Side-chain preferences of a minibinder against a bacterial CheW-like domain-containing protein

The target, a bacterial CheW-like domain-containing protein, has the sequence: MLQFLCFYVDDEEYALELSVIAEIIKLRDITDVPHIPDFMAGIISLRGEIIYIMNLQKRLSLKKRDITPENRIIIALAETKIGLVKMGLMADRIVGVVRVNSKNIEPTTNIQGGTCSRFIKGVIHYKGRLIIMLNLPVLLETEEAAV

The starting design, a helical minibinder of 74 residues, has the sequence: DKEKLKELLEKAYKEAKEQGYKYADEAKEEFEEAIEKGPEALEKAFEAFTKNVNKLSDDGKAVFIIMQIALLEQ

Here is the predicted structure of the unmutated complex.
Amino acid sequence: MLQFLCFYVDDEEYALELSVIAEIIKLRDITDVPHIPDFMAGIISLRGEIIYIMNLQKRLSLKKRDITPENRIIIALAETKIGLVKMGLMADRIVGVVRVNSKNIEPTTNIQGGTCSRFIKGVIHYKGRLIIMLNLPVLLETEEAAV
Amino acid sequence: DKEKLKELLEKAYKEAKEQGYKYADEAKEEFEEAIEKGPEALEKAFEAFTKNVNKLSDDGKAVFIIMQIALLEQ
């Protein structure tokens, strides 16, 4: 059985492996940082640690949504070239945790009829829901690494 | 409100038990105690979990995140 944190960005439900999740916090003031990628919202200080925050709406080229009380920051541990990096992801709303069998996970190689975003590693079929699995390390890649 | 938080926690506990997660009883007891002690104790409980998250079993982590999600609704 595999476990995922499920959340909305815009009108679509996404998932991350629970193994990469450290905690979930309420949205708080984000300090703007000049000269960072457009999809990076800035930084926060969490218990003395500086954490960069990604705007998933922008990273996934989705429509901008207004901030609401349901917004959450997902604190995740992502593997990068330089090791594990703690970062925050802005989600519009957290759905919950799901526990699924690997047979309910359709990898991107099985998705017919089109190209998948490189940010997607699979689709989870759960109780009539289609949940898009994100590839966290790829989300963190810069334009330099991606091209 | 303590009573609303206990209601949210009970709902999260039932979800965790229904999904078959181990440690739901232990986590519920810990968060109930923190709720009774007040907002500062609840925040410290979240902080303690976060410091130890990499040491938890898969089930322990899932249960804690389920309860954290529910309690953030308040």

The site consists mostly of strands, where the target's hydrophobic Ile24, Ile25, Ile94 and Val97 are joined by the helical Leu18. The target's Gln3, Glu23, Arg47, Arg72 and Arg99 add polar surface. The binder meets the site mainly through its fourth helix, assisted by its first and third helices and a loop. All structures and binding effects described here are predicted by a model, and none is measured experimentally. Every mutation is in the binder, and each mutant is compared with its parent, the best design so far.

Changing glutamate 43 to aspartate and asparagine 54 to arginine, both in the third helix, makes predicted binding stronger. Glu43 has no stable partner, whereas Asp43 forms a salt bridge with target Arg47. Arg54 grazes target Leu77 and Leu84, and binder Thr50 gains a hydrogen bond to target Glu23. The new charge pair may help, although neither mutation is tested alone. This mutant becomes the parent.

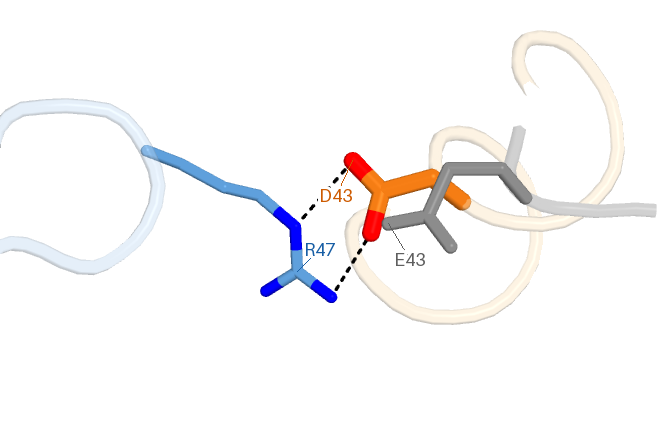
Glutamate 43 (gray) to aspartate (orange), with target Arg47 (blue). Each close-up shows one of several predicted models, with close polar atoms joined by dashes; the text counts only contacts that most of the models share.

Mutating leucine 72 to glutamate, in the fourth helix, brings a large predicted loss. Leucine lies against target Ile24, Ile25 and Arg72, while glutamate leaves the isoleucines for target Lys26 and pairs with the arginine. The salt bridge of binder Asp43 also disappears. The new charge pair apparently cannot replace hydrophobic packing.

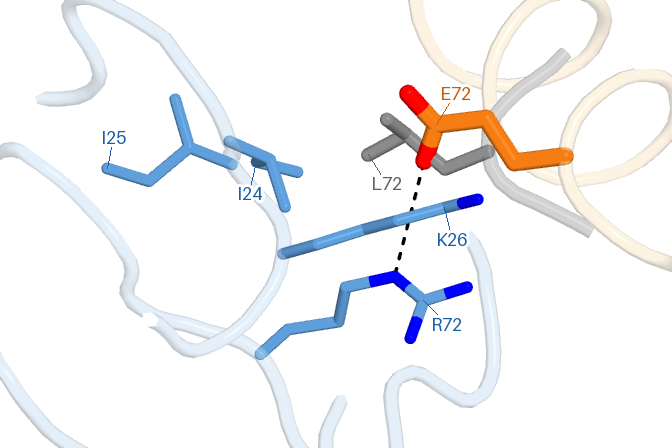
Leucine 72 to glutamate, with target Ile24, Ile25, Lys26 and Arg72.

With glutamine 74 to arginine, at the C-terminus, the design is predicted to bind more weakly. A marginal contact with target Lys26 becomes a backbone hydrogen bond, but binder Asp43 loses its salt bridge and Thr50 its hydrogen bond, which may outweigh the gain.

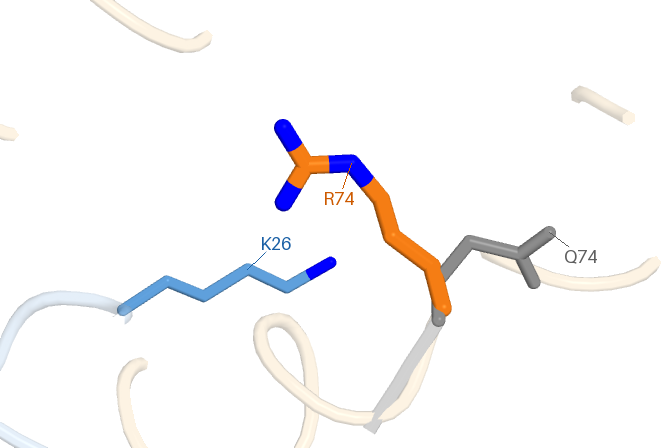
Glutamine 74 to arginine, beside target Lys26.

Shortening glutamate 47 to aspartate, in the third helix, leaves predicted binding about the same. Both side chains rest against target Arg47, and aspartate adds a salt bridge without evident benefit. The parent is retained.

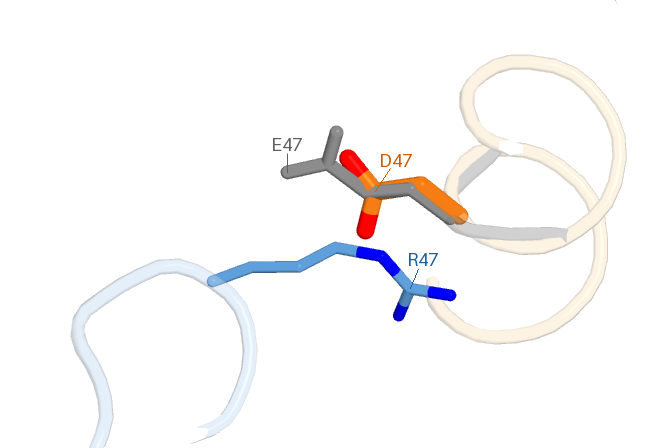
Glutamate 47 to aspartate, beside target Arg47.

A mutant combining glutamine 19 to aspartate, tyrosine 21 to glutamate, glutamate 47 to tyrosine and lysine 61 to isoleucine is far less likely to bind, by the model. In the parent, Gln19 of the first helix and Tyr21 of the following loop engage target Arg99, while Lys61 of the fourth helix hydrogen-bonds to the backbone of target Leu18, Ser19 and Ile21. The mutant cannot be placed reliably, so its contacts offer no explanation.

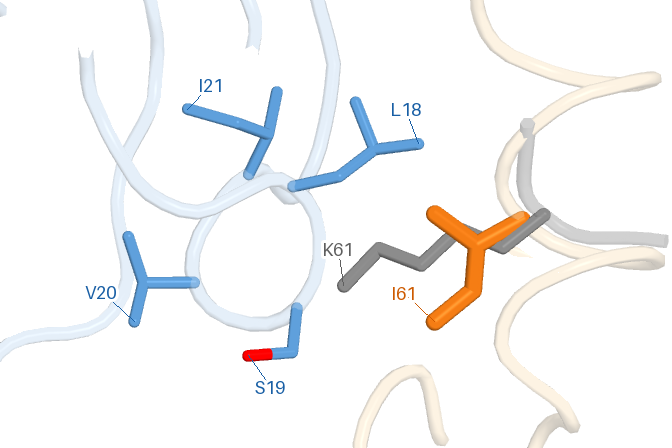
Lysine 61 to isoleucine, with target Leu18, Ser19, Val20 and Ile21.

Together, glutamine 19 to phenylalanine, aspartate 43 to glutamate, phenylalanine 46 to tyrosine and glutamate 47 to glutamine make the modelled interaction much weaker. The mutated positions largely keep their contacts, apart from the faint ones of Phe46. Elsewhere, binder Thr50 loses its hydrogen bond to target Glu23, and binder Asp59 its salt bridge to target Arg99. These indirect losses may matter, but no single mutation can be blamed.

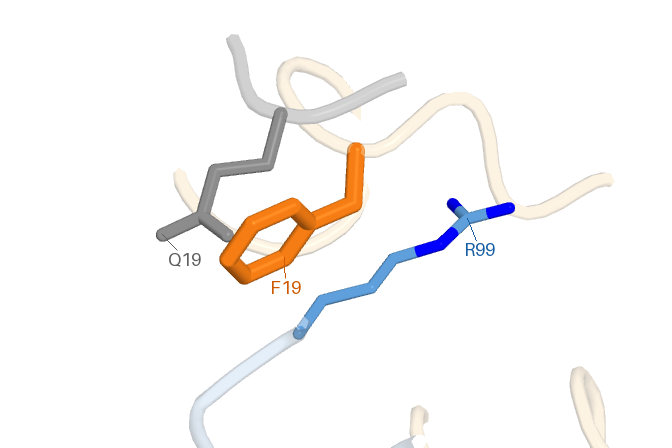
Glutamine 19 to phenylalanine, beside target Arg99.

After tyrosine 21 to tryptophan and lysine 61 to phenylalanine, predicted binding is much weaker. Tryptophan extends from target Arg99 to Gln3 and Val97. Phenylalanine lies against target Leu18 and Ile21 but cannot donate lysine's hydrogen bonds, and the binder's Asp59 salt bridge is lost. The added aromatic surface seems a poor exchange for these polar contacts.

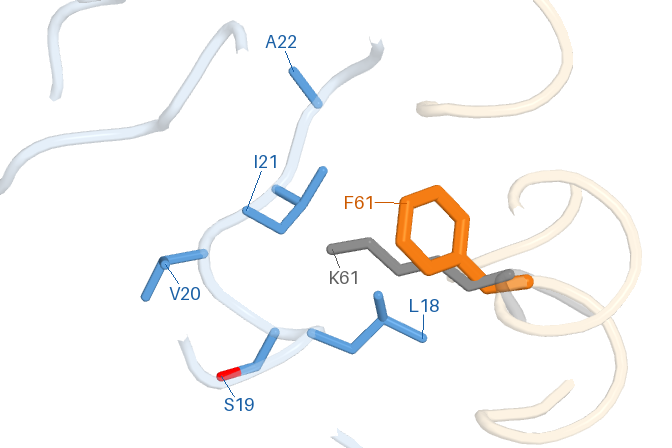
Lysine 61 to phenylalanine, with the target segment from Leu18 to Ala22.

Pairing glutamate 47 to glutamine with arginine 54 to tyrosine gives a predicted loss. Gln47 still touches target Arg47 but lacks a complementary charge, and Tyr54 gives up the light contact with target Leu77 and Leu84. Either could contribute.

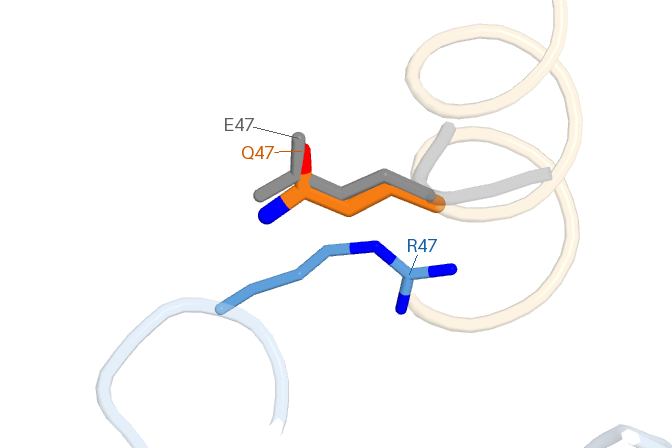
Glutamate 47 to glutamine, beside target Arg47.

Phenylalanine 46 to arginine, valine 53 to leucine, aspartate 59 to tryptophan and leucine 72 to glutamine jointly cause a large predicted loss. They alter the parent's partners for target Ala22, Arg99 and the Ile24 and Ile25 patch. The model finds no dependable arrangement for this complex, leaving the cause unresolved.

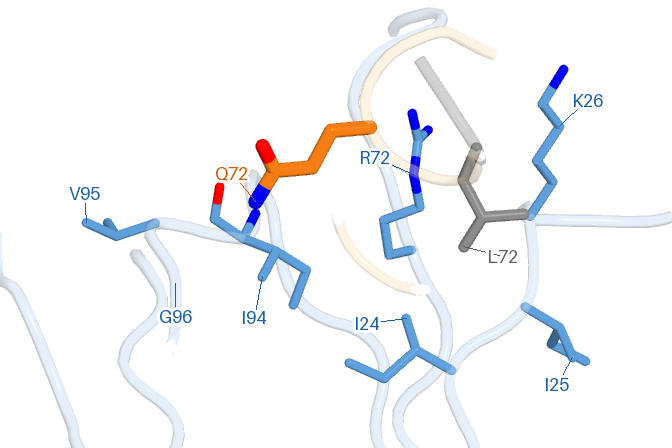
Leucine 72 to glutamine, overlaid on the parent's pose, with target Ile24, Ile25, Arg72 and Ile94.

Trimming isoleucine 65 to valine, in the fourth helix, has little effect on the modelled interaction. Valine maintains the packing against target Leu18 and Val97, suggesting that a smaller branched hydrophobic residue suffices. The parent keeps isoleucine.

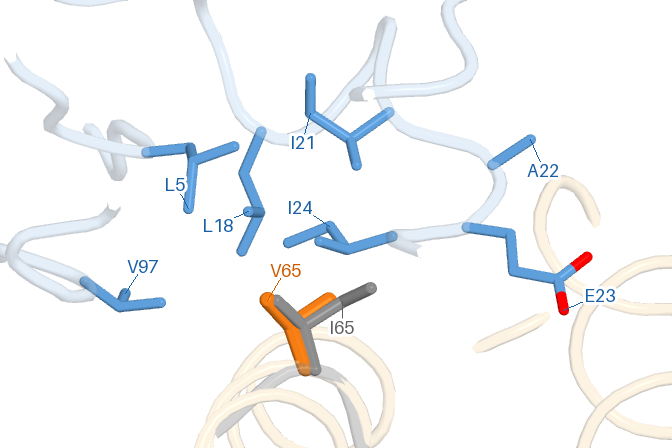
Isoleucine 65 to valine, with target Leu18, Ile21, Ile24 and Val97.

With glutamine 68 to asparagine, in the same helix, the design is predicted to bind more tightly. The shorter amide keeps both the packing against target Ile24 and the hydrogen bond to its backbone, but leaves target Glu23. Binder Tyr21 and the Asp58 backbone gain hydrogen bonds to target Gln3, and binder Arg54 settles against target Leu77, although binder Thr50 loses its hydrogen bond. The shorter reach may let the whole binder sit better. This mutant becomes the parent.

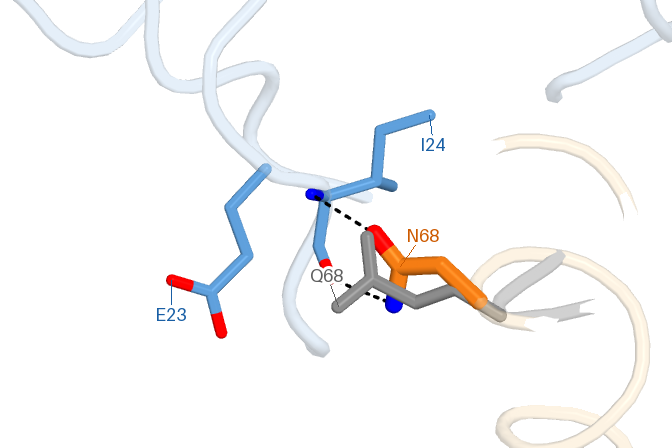
Glutamine 68 to asparagine, with target Glu23 and Ile24.

Combining tyrosine 21 to valine with aspartate 58 to lysine makes predicted binding much weaker. Valine loses tyrosine's contacts with target Gln3 and Arg99, and Lys58, in the fourth helix, only brushes that glutamine. Binder Asp59 also loses its salt bridge, so this edge of the interface appears to loosen.

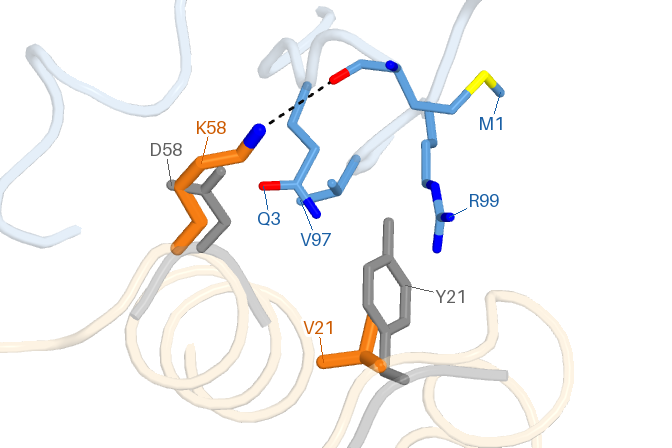
Tyrosine 21 to valine and aspartate 58 to lysine, with target Met1, Gln3, Val97 and Arg99.

Tyrosine 21 to valine with aspartate 59 to tyrosine yields a design far less likely to bind, by the model. Both original residues engage target Arg99, and removing them together plausibly costs that attachment, but the mutant's placement is too uncertain to confirm this.

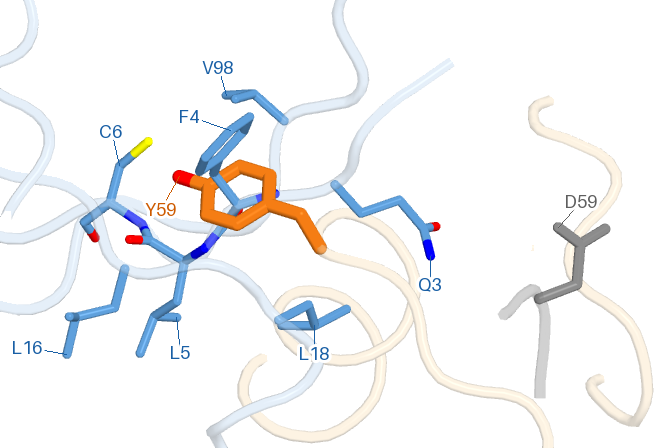
Aspartate 59 to tyrosine, overlaid on the parent's pose, with target Gln3, Leu5, Leu16 and Leu18.

Enlarging leucine 72 to phenylalanine makes the modelled interaction much weaker. The ring still meets target Ile24 and Ile25, and the backbone hydrogen bond to target Arg72 survives, but packing against that arginine is lost. This modest difference hardly explains so large an effect, though it suggests that shape matters alongside hydrophobicity.

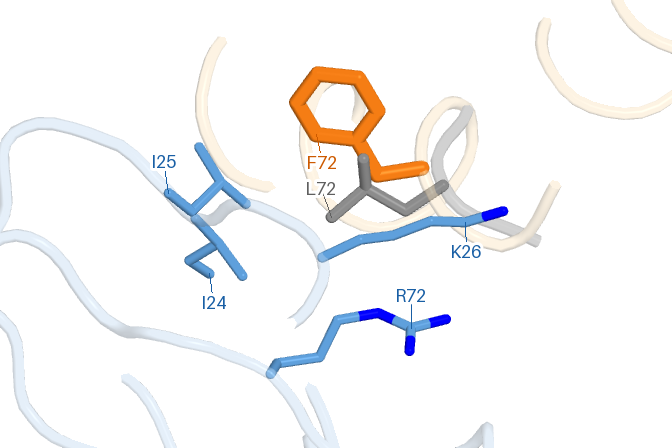
Leucine 72 to phenylalanine, with target Ile24, Ile25, Lys26 and Arg72.

On its own, tyrosine 21 to valine produces a large predicted loss. Valine has no hydroxyl to offer target Gln3 and scarcely reaches target Arg99, while binder Lys61 loses hydrogen bonds to target Leu18 and Ile21. This mutation could therefore account for much of the loss in both double mutants containing it.

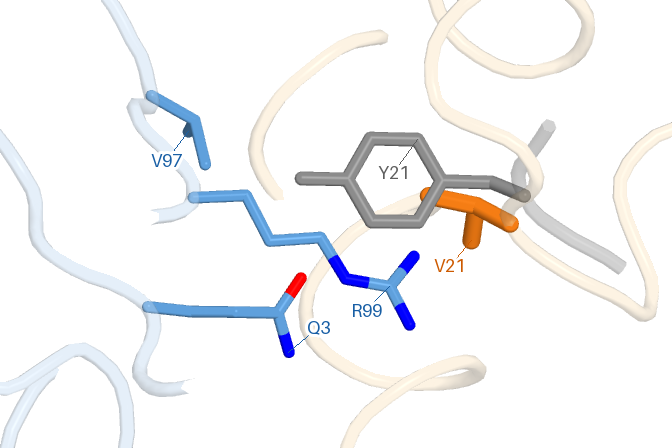
Tyrosine 21 to valine, with target Gln3, Val97 and Arg99.

A mutant carrying glutamate 26 to lysine, aspartate 43 to glutamate, arginine 54 to asparagine and asparagine 68 to glutamine is predicted to bind more weakly. Position 26, in the second helix, makes no lasting contact with either side chain. The other mutations restore starting residues, giving up the salt bridge to target Arg47 and most of the packing against target Leu77 and Leu84, consistent with the earlier gains being undone.

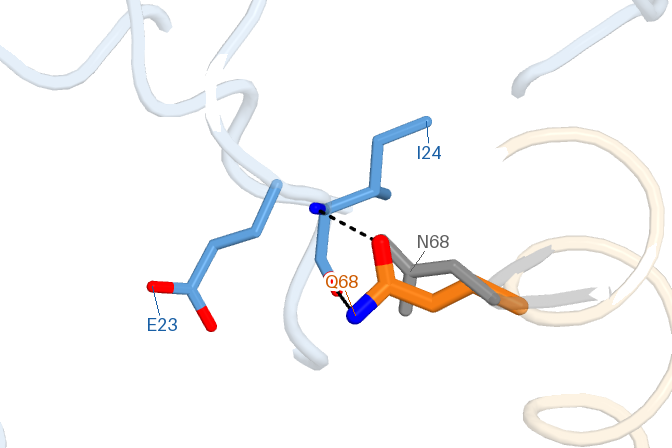
Asparagine 68 to glutamine, with target Glu23 and Ile24.

After aspartate 58 to threonine, predicted binding is essentially unchanged. Target Gln3 loses its hydrogen bonds with this position and with binder Tyr21, suggesting that they are dispensable and that tyrosine matters more for its packing. The parent is retained.

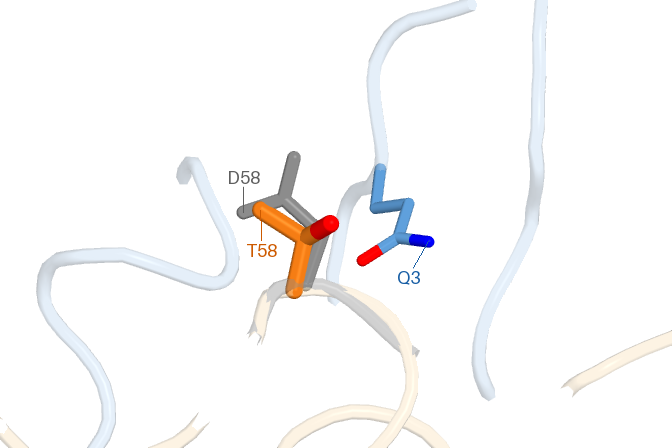
Aspartate 58 to threonine, beside target Gln3.

Mutating leucine 72 to asparagine weakens the modelled interaction. Asparagine hydrogen-bonds to the backbone of target Ile24 and touches target Lys26, but gives up leucine's hydrophobic packing. The new bond may partly compensate, since the loss is smaller than with glutamate or phenylalanine.

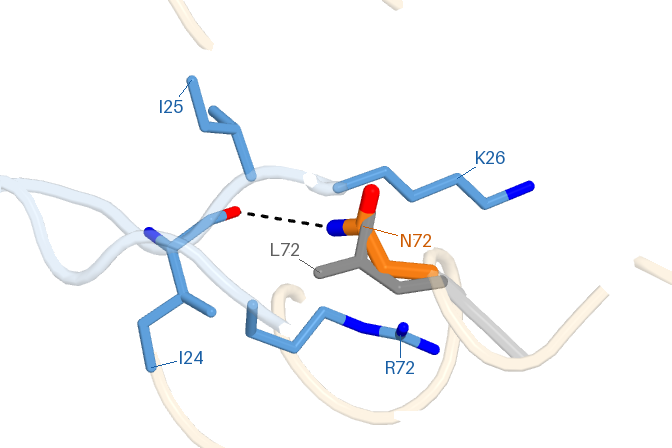
Leucine 72 to asparagine, with target Ile24, Ile25, Lys26 and Arg72.

Alanine 27 to isoleucine, threonine 50 to serine, aspartate 58 to lysine and phenylalanine 64 to tryptophan together bring a predicted gain. In the fourth helix, Phe64 only grazes target Ala22, whereas Trp64, with its indole NH, hydrogen-bonds to that residue's backbone and lies against target Glu23. Ser50 adds a hydrogen bond to the same glutamate. Lys58 keeps the backbone bond to target Gln3, and Ile27, in the second helix, has no stable target partner. The new contacts may outweigh the hydrogen bonds lost by binder Tyr21 and Lys61, but no mutation can be credited individually. All four are retained.

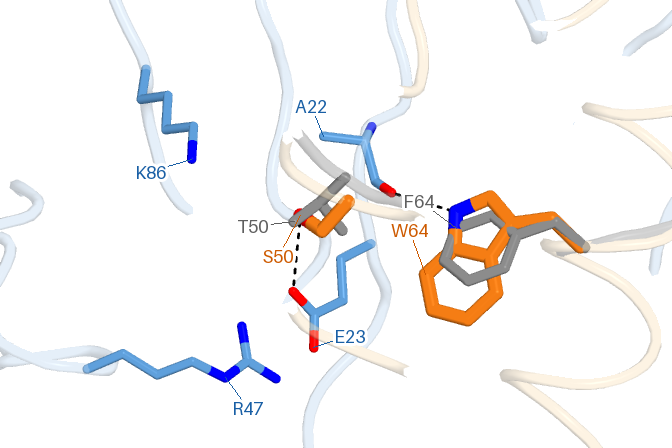
Threonine 50 to serine and phenylalanine 64 to tryptophan, with target Ala22, Glu23, Arg47 and Lys86.

This mutant is the best design overall, and its predicted binding is much stronger than that of the starting design, with a confidently modelled interface. It carries Ile27, Asp43, Ser50, Arg54, Lys58, Trp64 and Asn68, and its sequence is: DKEKLKELLEKAYKEAKEQGYKYADEIKEEFEEAIEKGPEALDKAFEAFSKNVRKLSKDGKAVWIIMNIALLEQ

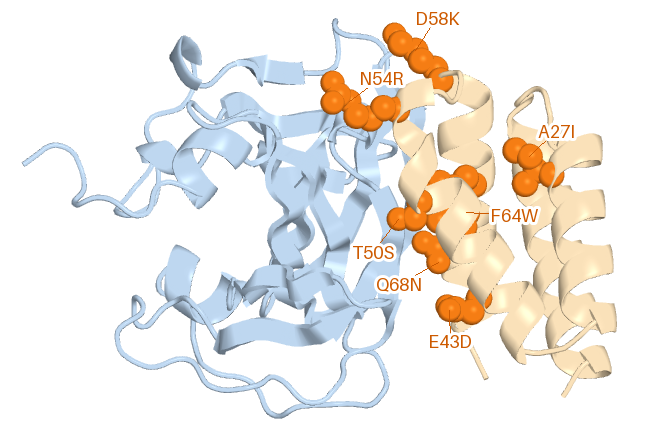
The final complex, with the target in pale blue, the binder in pale orange and side chains that differ from the start as orange spheres.

Against this target, the predictions favor a binder whose fourth helix presents aliphatic side chains at positions 65, 66, 69 and 72 to the target's Leu18, Ile24, Ile25, Ile94 and Val97. Binder position 65 tolerates valine, whereas position 72 prefers leucine to the acidic, amide and aromatic alternatives tried. They also favor a short amide at binder position 68, bonded to the backbone of target Ile24, and tyrosine at binder position 21 against target Arg99.

With support only from combined mutations, the predictions favor binder Trp64 and Ser50 near target Ala22 and Glu23, binder Asp43 opposite target Arg47, binder Arg54 along target Leu77 and Leu84, and keeping binder Lys61. They disfavor shrinking binder Tyr21 to valine and trading the packing of binder Leu72 for a salt bridge or hydrogen bond.